# Side-chain changes in a minibinder modelled against cytosine deaminase

The target was cytosine deaminase, the enzyme that converts cytosine to uracil. The site comprised a surface loop, its neighbouring helices and part of the C-terminal region.

Target sequence: MDDSKGLALAFEEAKISYDEGGVPIGAALIAADGKVLGRGRNMRVQSSNPILHGETSCLQNAGRLPSSAYKGSTMYTTLSPCDMCTGACILYGIARVVIGENKTFLGGEAYLRQRGVEVVVLDSAECRGLMERFIAEKPEVWNEDIGVEERVYSREGVEAPSV

Starting binder sequence: GRRAEAIRELRAFLNIAAYNIRQYARYFAFLLRELRDNPEGSERGERARATLRELEESFRDYMEDFRRELREKLEAIA

Predicted complex (target, then binder):
């Protein structure tokens, strides 16, 4: 699978999430033979589900698979994966993780590499630009998705944001 | 107005940067522990060394972008 094509599938999911008002992070899981096993997008807002990041949503949508299906597979994601998604990739033996950008968020790339997962960062301007736009528009939602206290990523203020 | 909006944007930018710099520090610390705990020449130790190089390069690029963007945003306030 051409890595630019795999990332494009993930970016399409990110765009769909953005249009839905959600966190614009998308992912696609591609088998060793190039078959699309699944694709997904962050669903925090859309489904009120903090567990469904792009990668975990992708794994959910791929469905119940035997462990052999992950052998030699690649997870494409528009953004460097958080701790939860990093662990899921390791747990299922996903061989490669291809990341659109890591400038808006640095995730578990070092941990993935140390656990023997190949990591490629493509430095996609499209993925970065979409995330930067979302963060500027809805910083409080992004703070929620990465589990950060208001004082670091939220608007200035001493009161809790309205939900 | 425009100045207040620019200050708000700079504050958001700095908040994101603070989080990401903390992430770099966290993973630098992780890799240094991997180097300490794995013999030189072992597969895990060599992987940690290579990964540390990748992380340093990523951090260097990040900090270059950060410095440039910070200057631009400060100029927008001035």
């Amino acid at each position: 699978m051409d890595d630019s094509k795999g990332l494009a599938l993930a970016f399409e999911e990110a765009k769909i999430s953005y249009d839905e008002g959600g966190v614009p992070i998308g992912a696609a899981l591609i088998a060793a033979d190039g078959k699309v096993l699944g694709r997904g997008r962050n669903m925090r807002v859309q489904s009120s589900n903090p567990i469904l990041h792009g990668e975990t949503s992708c794994l959910q949508n791929a469905g119940r698979l035997p462990s052999s299906a992950y052998k030699g597979s690649t997870m494409y994601t528009t953004l460097s994966p958080c701790d939860m998604c990093t662990g899921a990739c390791i747990l299922y033996g996903i061989a490669r993780v291809v990341i659109g950008e890591n400038k808006t968020f640095l995730g578990g790339e070092a941990y993935l590499r140390q656990r023997g997962v190949e990591v490629v960062v493509l430095d996609s301007a499209e993925c970065r630009g979409l995330m930067e736009r979302f963060i500027a528009e809805k910083p409080e939602v992004w703070n929620e998705d990465i589990g950060v206290e208001e004082r670091v990523y939220s608007r200035e203020g001493v009161e809790a944001p309205s939900v | 107005g425009r100045r207040a909006e620019a200050i708000r944007e700079l504050r958001a930018f700095l908040n994101i940067a603070a989080y990401n710099i903390r992430q770099y520090a966290r993973y630098f610390a992780f890799l240094l522990r991997e180097l300490r705990d794995n013999p030189e020449g072992s597969e895990r130790g060599e992987r940690a060394r290579a990964t540390l190089r990748e992380l340093e390069e990523s951090f260097r690029d990040y900090m270059e972008d950060f410095r440039r963007e910070l200057r631009e945003k400060l100029e927008a306030i001035a």

All structures and binding effects came from evaluating computer-modelled interfaces, and none was measured. The binder had 78 residues in two helices, so every higher residue number below belongs to the target. Its first helix lay along the target loop from K103 to G108, while its second met K103, R113, Q114 and R128. Each candidate was made from, and compared with, the current lead, initially the starting design.

## N15E

The N15E form was predicted to grip the target about as tightly as the current lead, which was retained. On the first helix, N15 had rested against target V152 and Y153, whereas glutamate found no lasting partner, suggesting that those contacts contributed little.

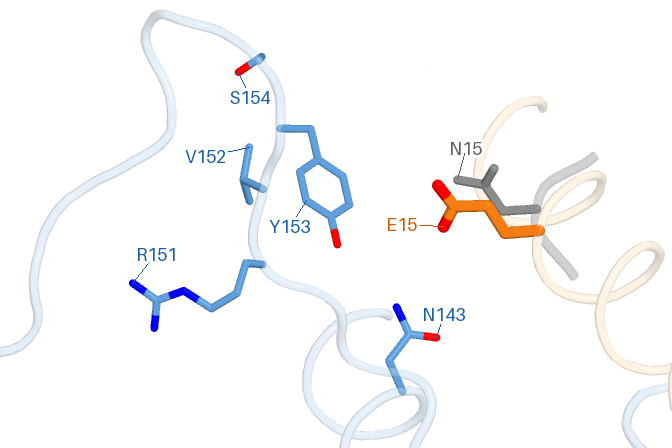
N15E is shown near target V152 and Y153, with the old side chain gray, the new one orange and target residues blue. Only one of the repeated predictions is pictured each time, with dashes for its possible hydrogen bonds; some don't hold up in repeat predictions, and the text doesn't count them.

## Y24R, A48P and L55F

Together, Y24R, A48P and L55F made a far poorer predicted binder. Y24 had lain against target L106, L55 had grazed it, and the A48 backbone had hydrogen-bonded to Q114. No reliable complex emerged. Proline may have distorted the second helix, or arginine may have suited the nonpolar L106 poorly.

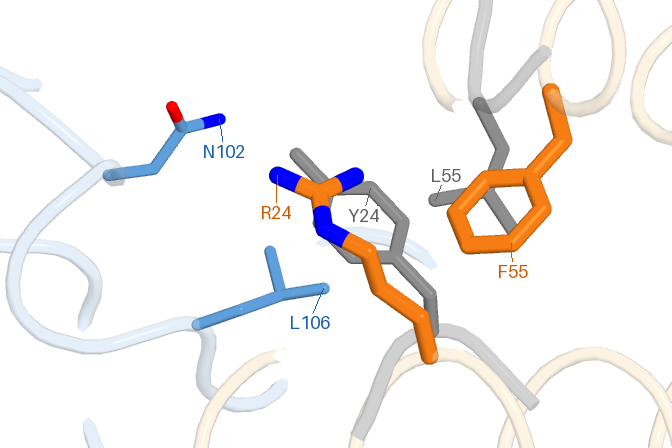
Y24R and L55F are shown with target N102 and L106.

## I16V, Q23K and Y62L

With I16V, Q23K and Y62L, predicted binding deteriorated sharply, and the binder could not be placed with confidence. I16 had contacted target I135, Q23 had hydrogen-bonded to the L106 backbone, and Y62 had leaned on K103. Smaller side chains may have loosened the packing, and lysine cannot reproduce an amide's hydrogen bonding.

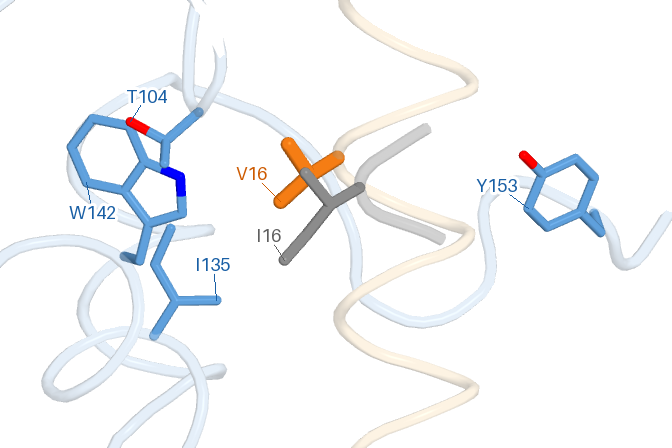
I16V is shown with target T104, I135, W142 and Y153.

## Y24D, F30P and L55M

Once Y24D, F30P and L55M were in the sequence, predicted affinity was far lower, with no dependable binding geometry. Y24 and, marginally, L55 had touched target L106, while F30 had covered Y111 and Q114. Losing both aromatic rings and putting proline in the first helix were plausible causes.

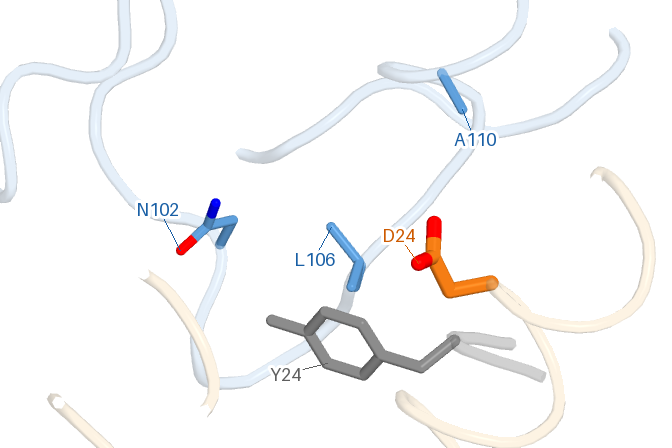
Y24D is shown with target N102, L106 and A110.

## R11M, F30T and L31F

R11M, F30T and L31F made the modelled interaction much weaker and its geometry uncertain. R11 had formed a salt bridge with target E156, and F30 and L31 had fitted against the helix bearing A110, Y111 and Q114. Threonine may have left a gap there, while phenylalanine may have crowded A110.

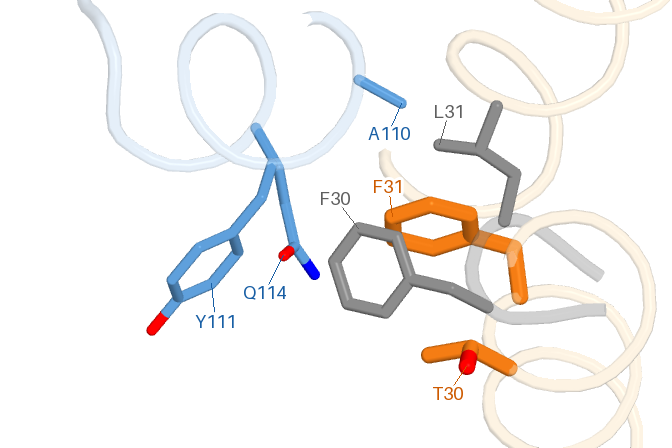
L31F and F30T are shown with target A110, Y111 and Q114.

## Y19R, A48D and D65N

According to the prediction, the Y19R, A48D and D65N candidate bound far worse, and it found no convincing placement. Y19 had contacted target F105, I146 and V148, the A48 backbone had bonded to Q114, and D65 had paired with R128. Adding charges at close contacts while neutralizing a salt bridge may have been too costly.

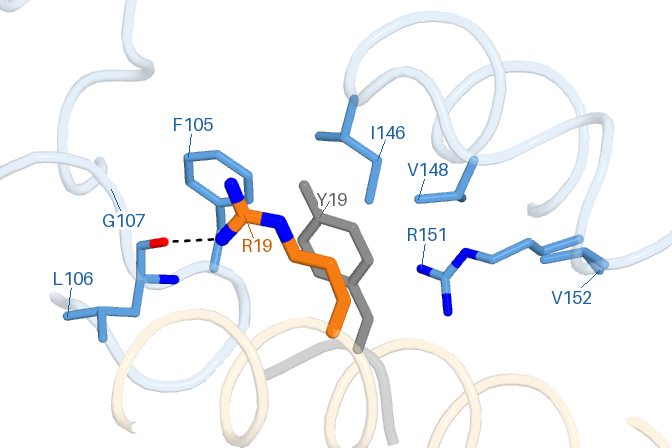
Y19R is shown with target F105, I146, V148 and R151.

## A25G, R44E and Y62F

The A25G, R44E and Y62F form was predicted to grip more tightly and became the current lead. Position 25 still lacked a stable target contact, E44 kept the backbone hydrogen bond to Q114, and F62 stayed against K103, apparently needing no hydroxyl. Binder Y27 gained packing against L106 and a hydrogen bond to the G107 backbone. The loop may have fitted better, although no single change could be credited.

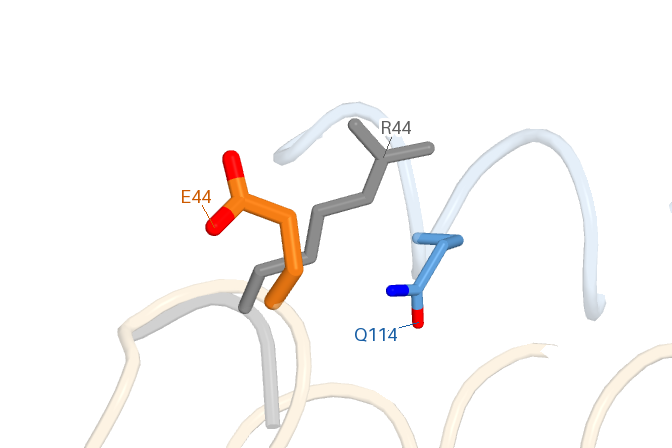
R44E is shown with target Q114.

## N15M, Y27E and D65E

Relative to the current lead, N15M, Y27E and D65E made a poorer predicted binder. Position 15 remained peripheral, and E65 preserved the bridge to target R128. E27 touched G108 and bonded to the A110 backbone, but lost tyrosine's hydrogen bonds to D83 and G107 and much of its packing. A carboxylate near acidic D83 was probably unfavorable.

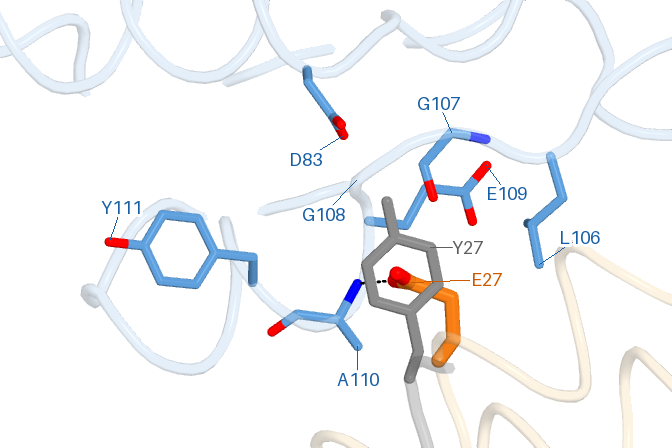
Y27E is shown with target D83 and L106 through Y111.

## I16F

For I16F alone, predicted binding deteriorated greatly. Isoleucine had sat against target T104 and I135; phenylalanine also reached K103 and E132, while binder R47 lost contact with G116. The ring may have been too bulky to let the helices settle, despite touching more of the target.

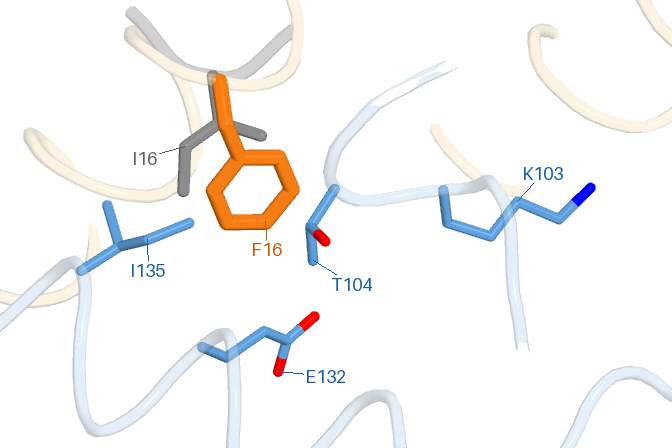
I16F is shown with target K103, T104, E132 and I135.

## R11N, E34K and R47K

Once R11N, E34K and R47K were introduced, computed affinity was much lower. Position 11 gave up only a glancing contact, but K34 lost glutamate's hydrogen bond to target Q114. K47 still bonded to Q114 but lacked arginine's packing there and on G116. Binder Y27 also lost contacts, and gains elsewhere, including a salt bridge from E54 to R113, apparently did not compensate.

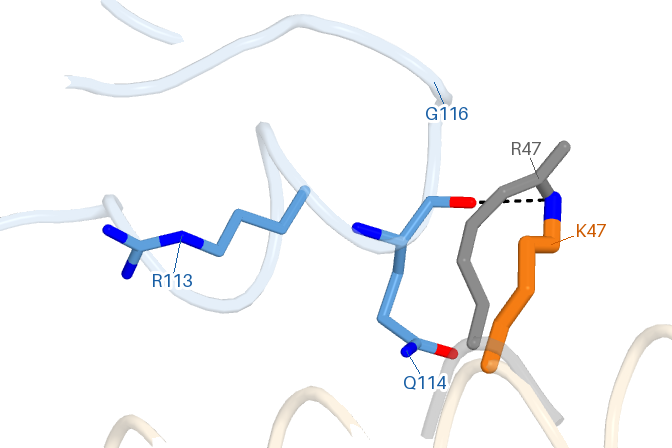
R47K is shown with target R113, Q114 and G116.

## L32R

L32R made the predicted interaction stronger and was carried forward. Neither side chain at this first-helix position engaged the target consistently, and binder E69 lost its salt bridge to R128. The contacts therefore did not explain the gain.

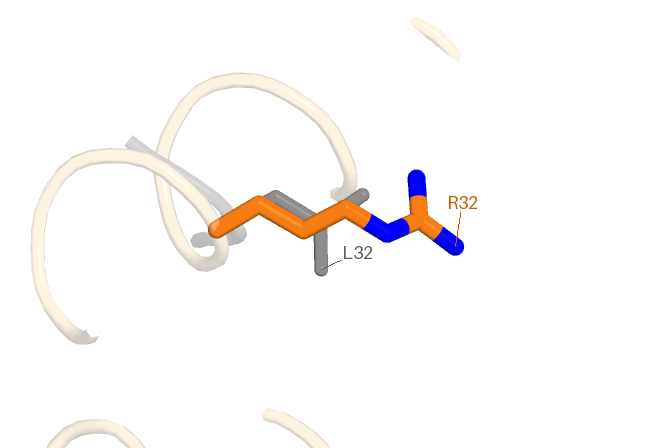
L32R is shown with no target residue near enough to draw.

## N15M, A18E and L35I

The N15M, A18E and L35I candidate was predicted to bind worse than the current lead. M15 traded a hydrogen bond to target E150 for packing against P139 and Y153, E18 reached V152, and position 35 stayed outside the interface. On the second helix, E54 lost R113 and D65 lost K103 and R128, which may have outweighed the new packing.

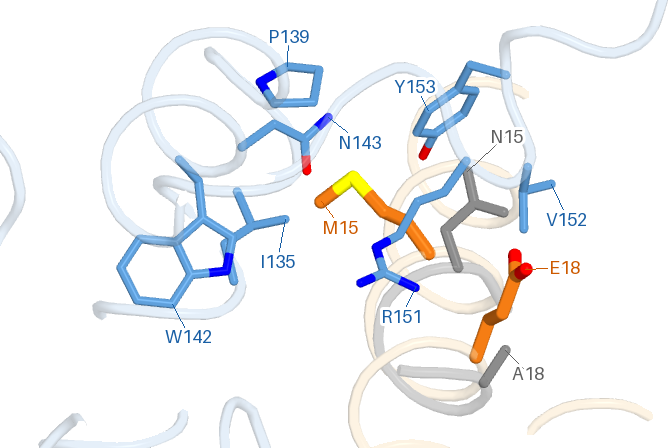
N15M and A18E are shown with target P139, V152 and Y153.

## I77A

The I77A form was expected to grip about as tightly as the current lead and was not kept. Neither residue, near the end of the second helix, held a target contact. A new hydrogen bond from binder Y19 to the I146 backbone brought no evident benefit.

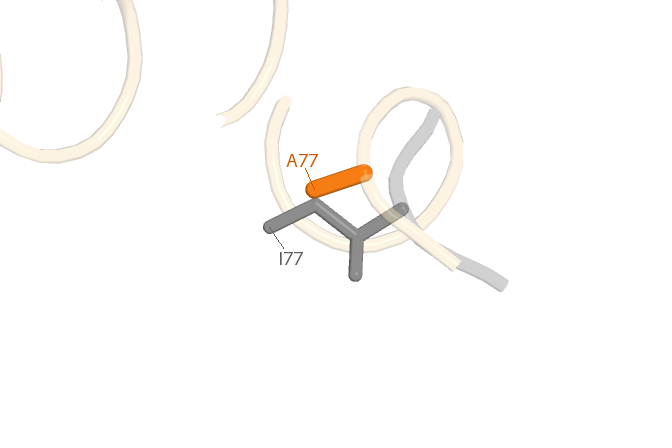
I77A is shown with no target residue within drawing range.

## R11K, Y19K and E44K

R11K, Y19K and E44K yielded a poorer binder in the prediction. Position 11 remained unengaged, and position 44 kept its backbone bond to target Q114. K19 retained I146 and hydrogen-bonded to N143 but lost tyrosine's contacts with F105 and V148. A positive charge may have suited this largely nonpolar patch poorly.

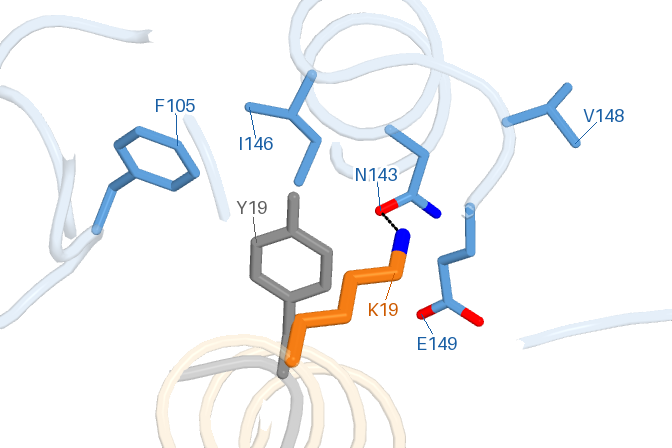
Y19K is shown with target F105, N143, I146 and V148.

## Y19Q, E69K and L74R

With Y19Q, E69K and L74R, predicted binding improved, and the candidate became the current lead. The neutral Q19 only brushed target I146 and V148, but binder Q23 picked up contact with F105. On the second helix, E69 had merely grazed R128; K69 formed a salt bridge with E132, although it lay near the like-charged R128. Position 74 stayed unengaged. The new ion pair plausibly helped, but was not tested alone.

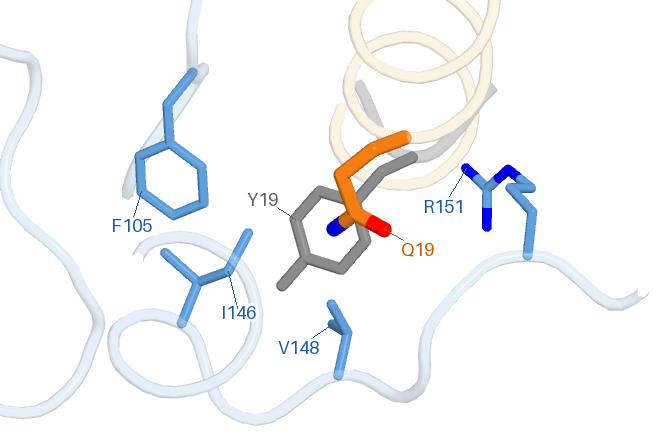
Y19Q is shown with target F105, I146, V148 and R151.

## A12R, L31M and D65A

Once A12R, L31M and D65A were present, expected affinity was lower. Position 12 still only skimmed the target, and M31 met A110 as leucine had. A65 lost the salt bridge to R128 and most contact with K103, and binder D61 lost its own bridge to K103. Uncoupling from this basic patch was the likeliest cost.

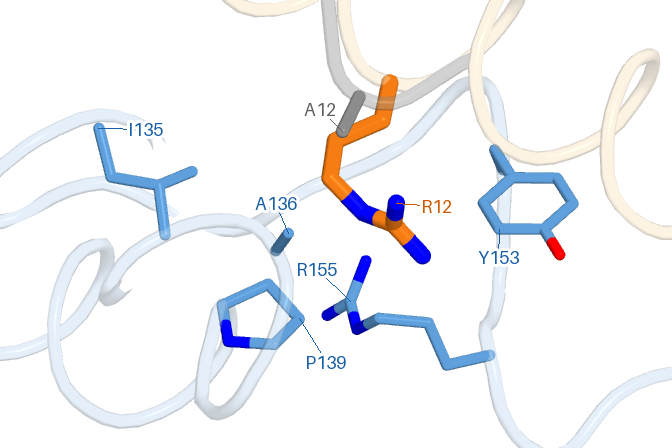
A12R is shown with target I135, A136 and P139.

## Q19H, Y27H and D65E

Q19H, Y27H and D65E made the computed interaction far weaker. H19 gained packing against target F105 and I146, and E65 kept the R128 bridge, though both it and binder F62 lost K103. H27 bonded to the G107 backbone but gave up D83, G108 and Y111, suggesting that the smaller ring could not span tyrosine's site.

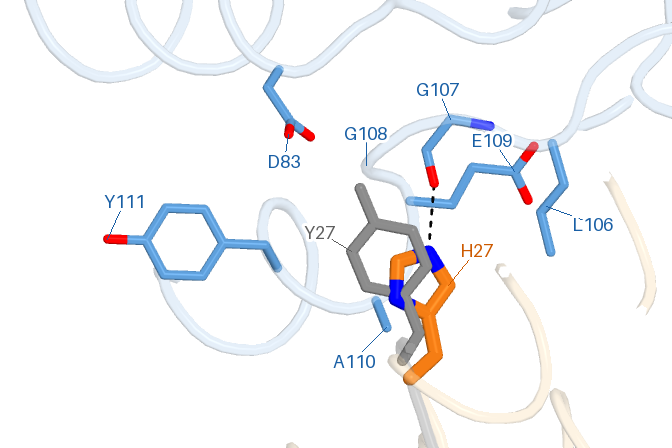
Y27H is shown with target D83 and L106 through Y111.

## N20D

According to the prediction, the N20D candidate bound far worse, and no trustworthy complex was obtained. Midway along the first helix, N20 had hydrogen-bonded to the backbone of target N102, K103 and L106 and nestled against F105 and L106. Aspartate has nearly the same shape but lacks the amide donor, so it probably set a negative charge against backbone carbonyls.

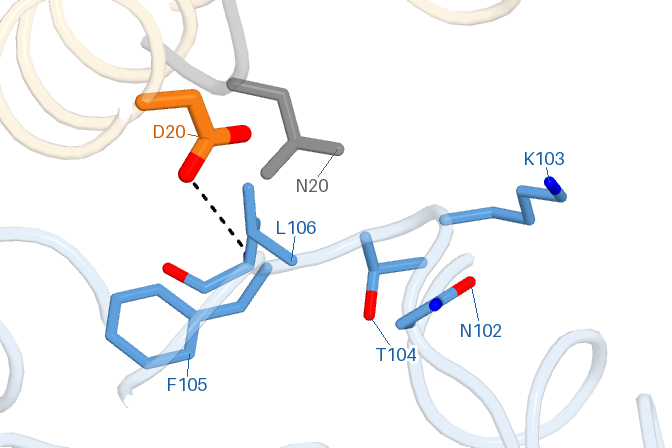
N20D is shown with target N102 through L106.

## The final design and the target's preferences

The best design combined Y19Q, A25G, L32R, R44E, Y62F, E69K and L74R. It was predicted to bind far better than the starting design, through a confidently modelled interface.

Final binder sequence: GRRAEAIRELRAFLNIAAQNIRQYGRYFAFLRRELRDNPEGSEEGERARATLRELEESFRDFMEDFRRKLREKREAIA

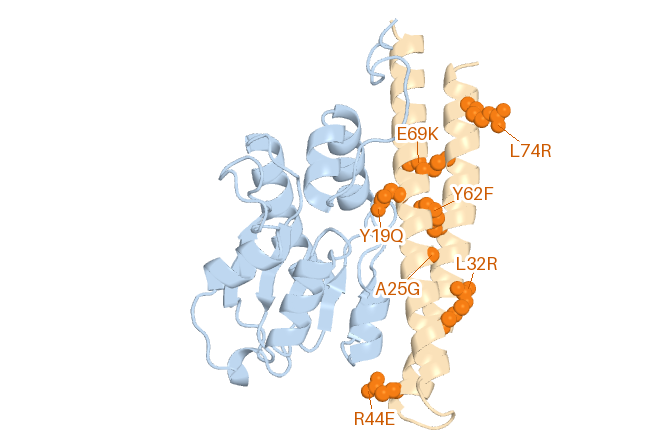
The final complex is shown with the target pale blue, the binder pale orange and side chains that differ from the start as orange spheres.

The predictions most clearly favored asparagine over aspartate at binder position 20, facing the target loop's backbone, and isoleucine over a bulky ring at 16. Evidence from combined changes was less direct. It favored Q23 and Y24 against target L106, tyrosine at 27 reaching D83, and nonpolar F30 and L31 around A110, with E34 and R47 holding Q114.

Further along the second helix, the favored pattern was an aromatic ring at 62 against target K103, aspartate at 65 opposite R128 and, tentatively, lysine at 69 opposite E132. Position 19 did not require a ring, and arginine at 32 was preferred for no visible reason. The predictions argued against helical prolines, positive charge at 19, and smaller or charged replacements for the aromatic residues at 24, 27 and 30, although each of these was tested only alongside other changes.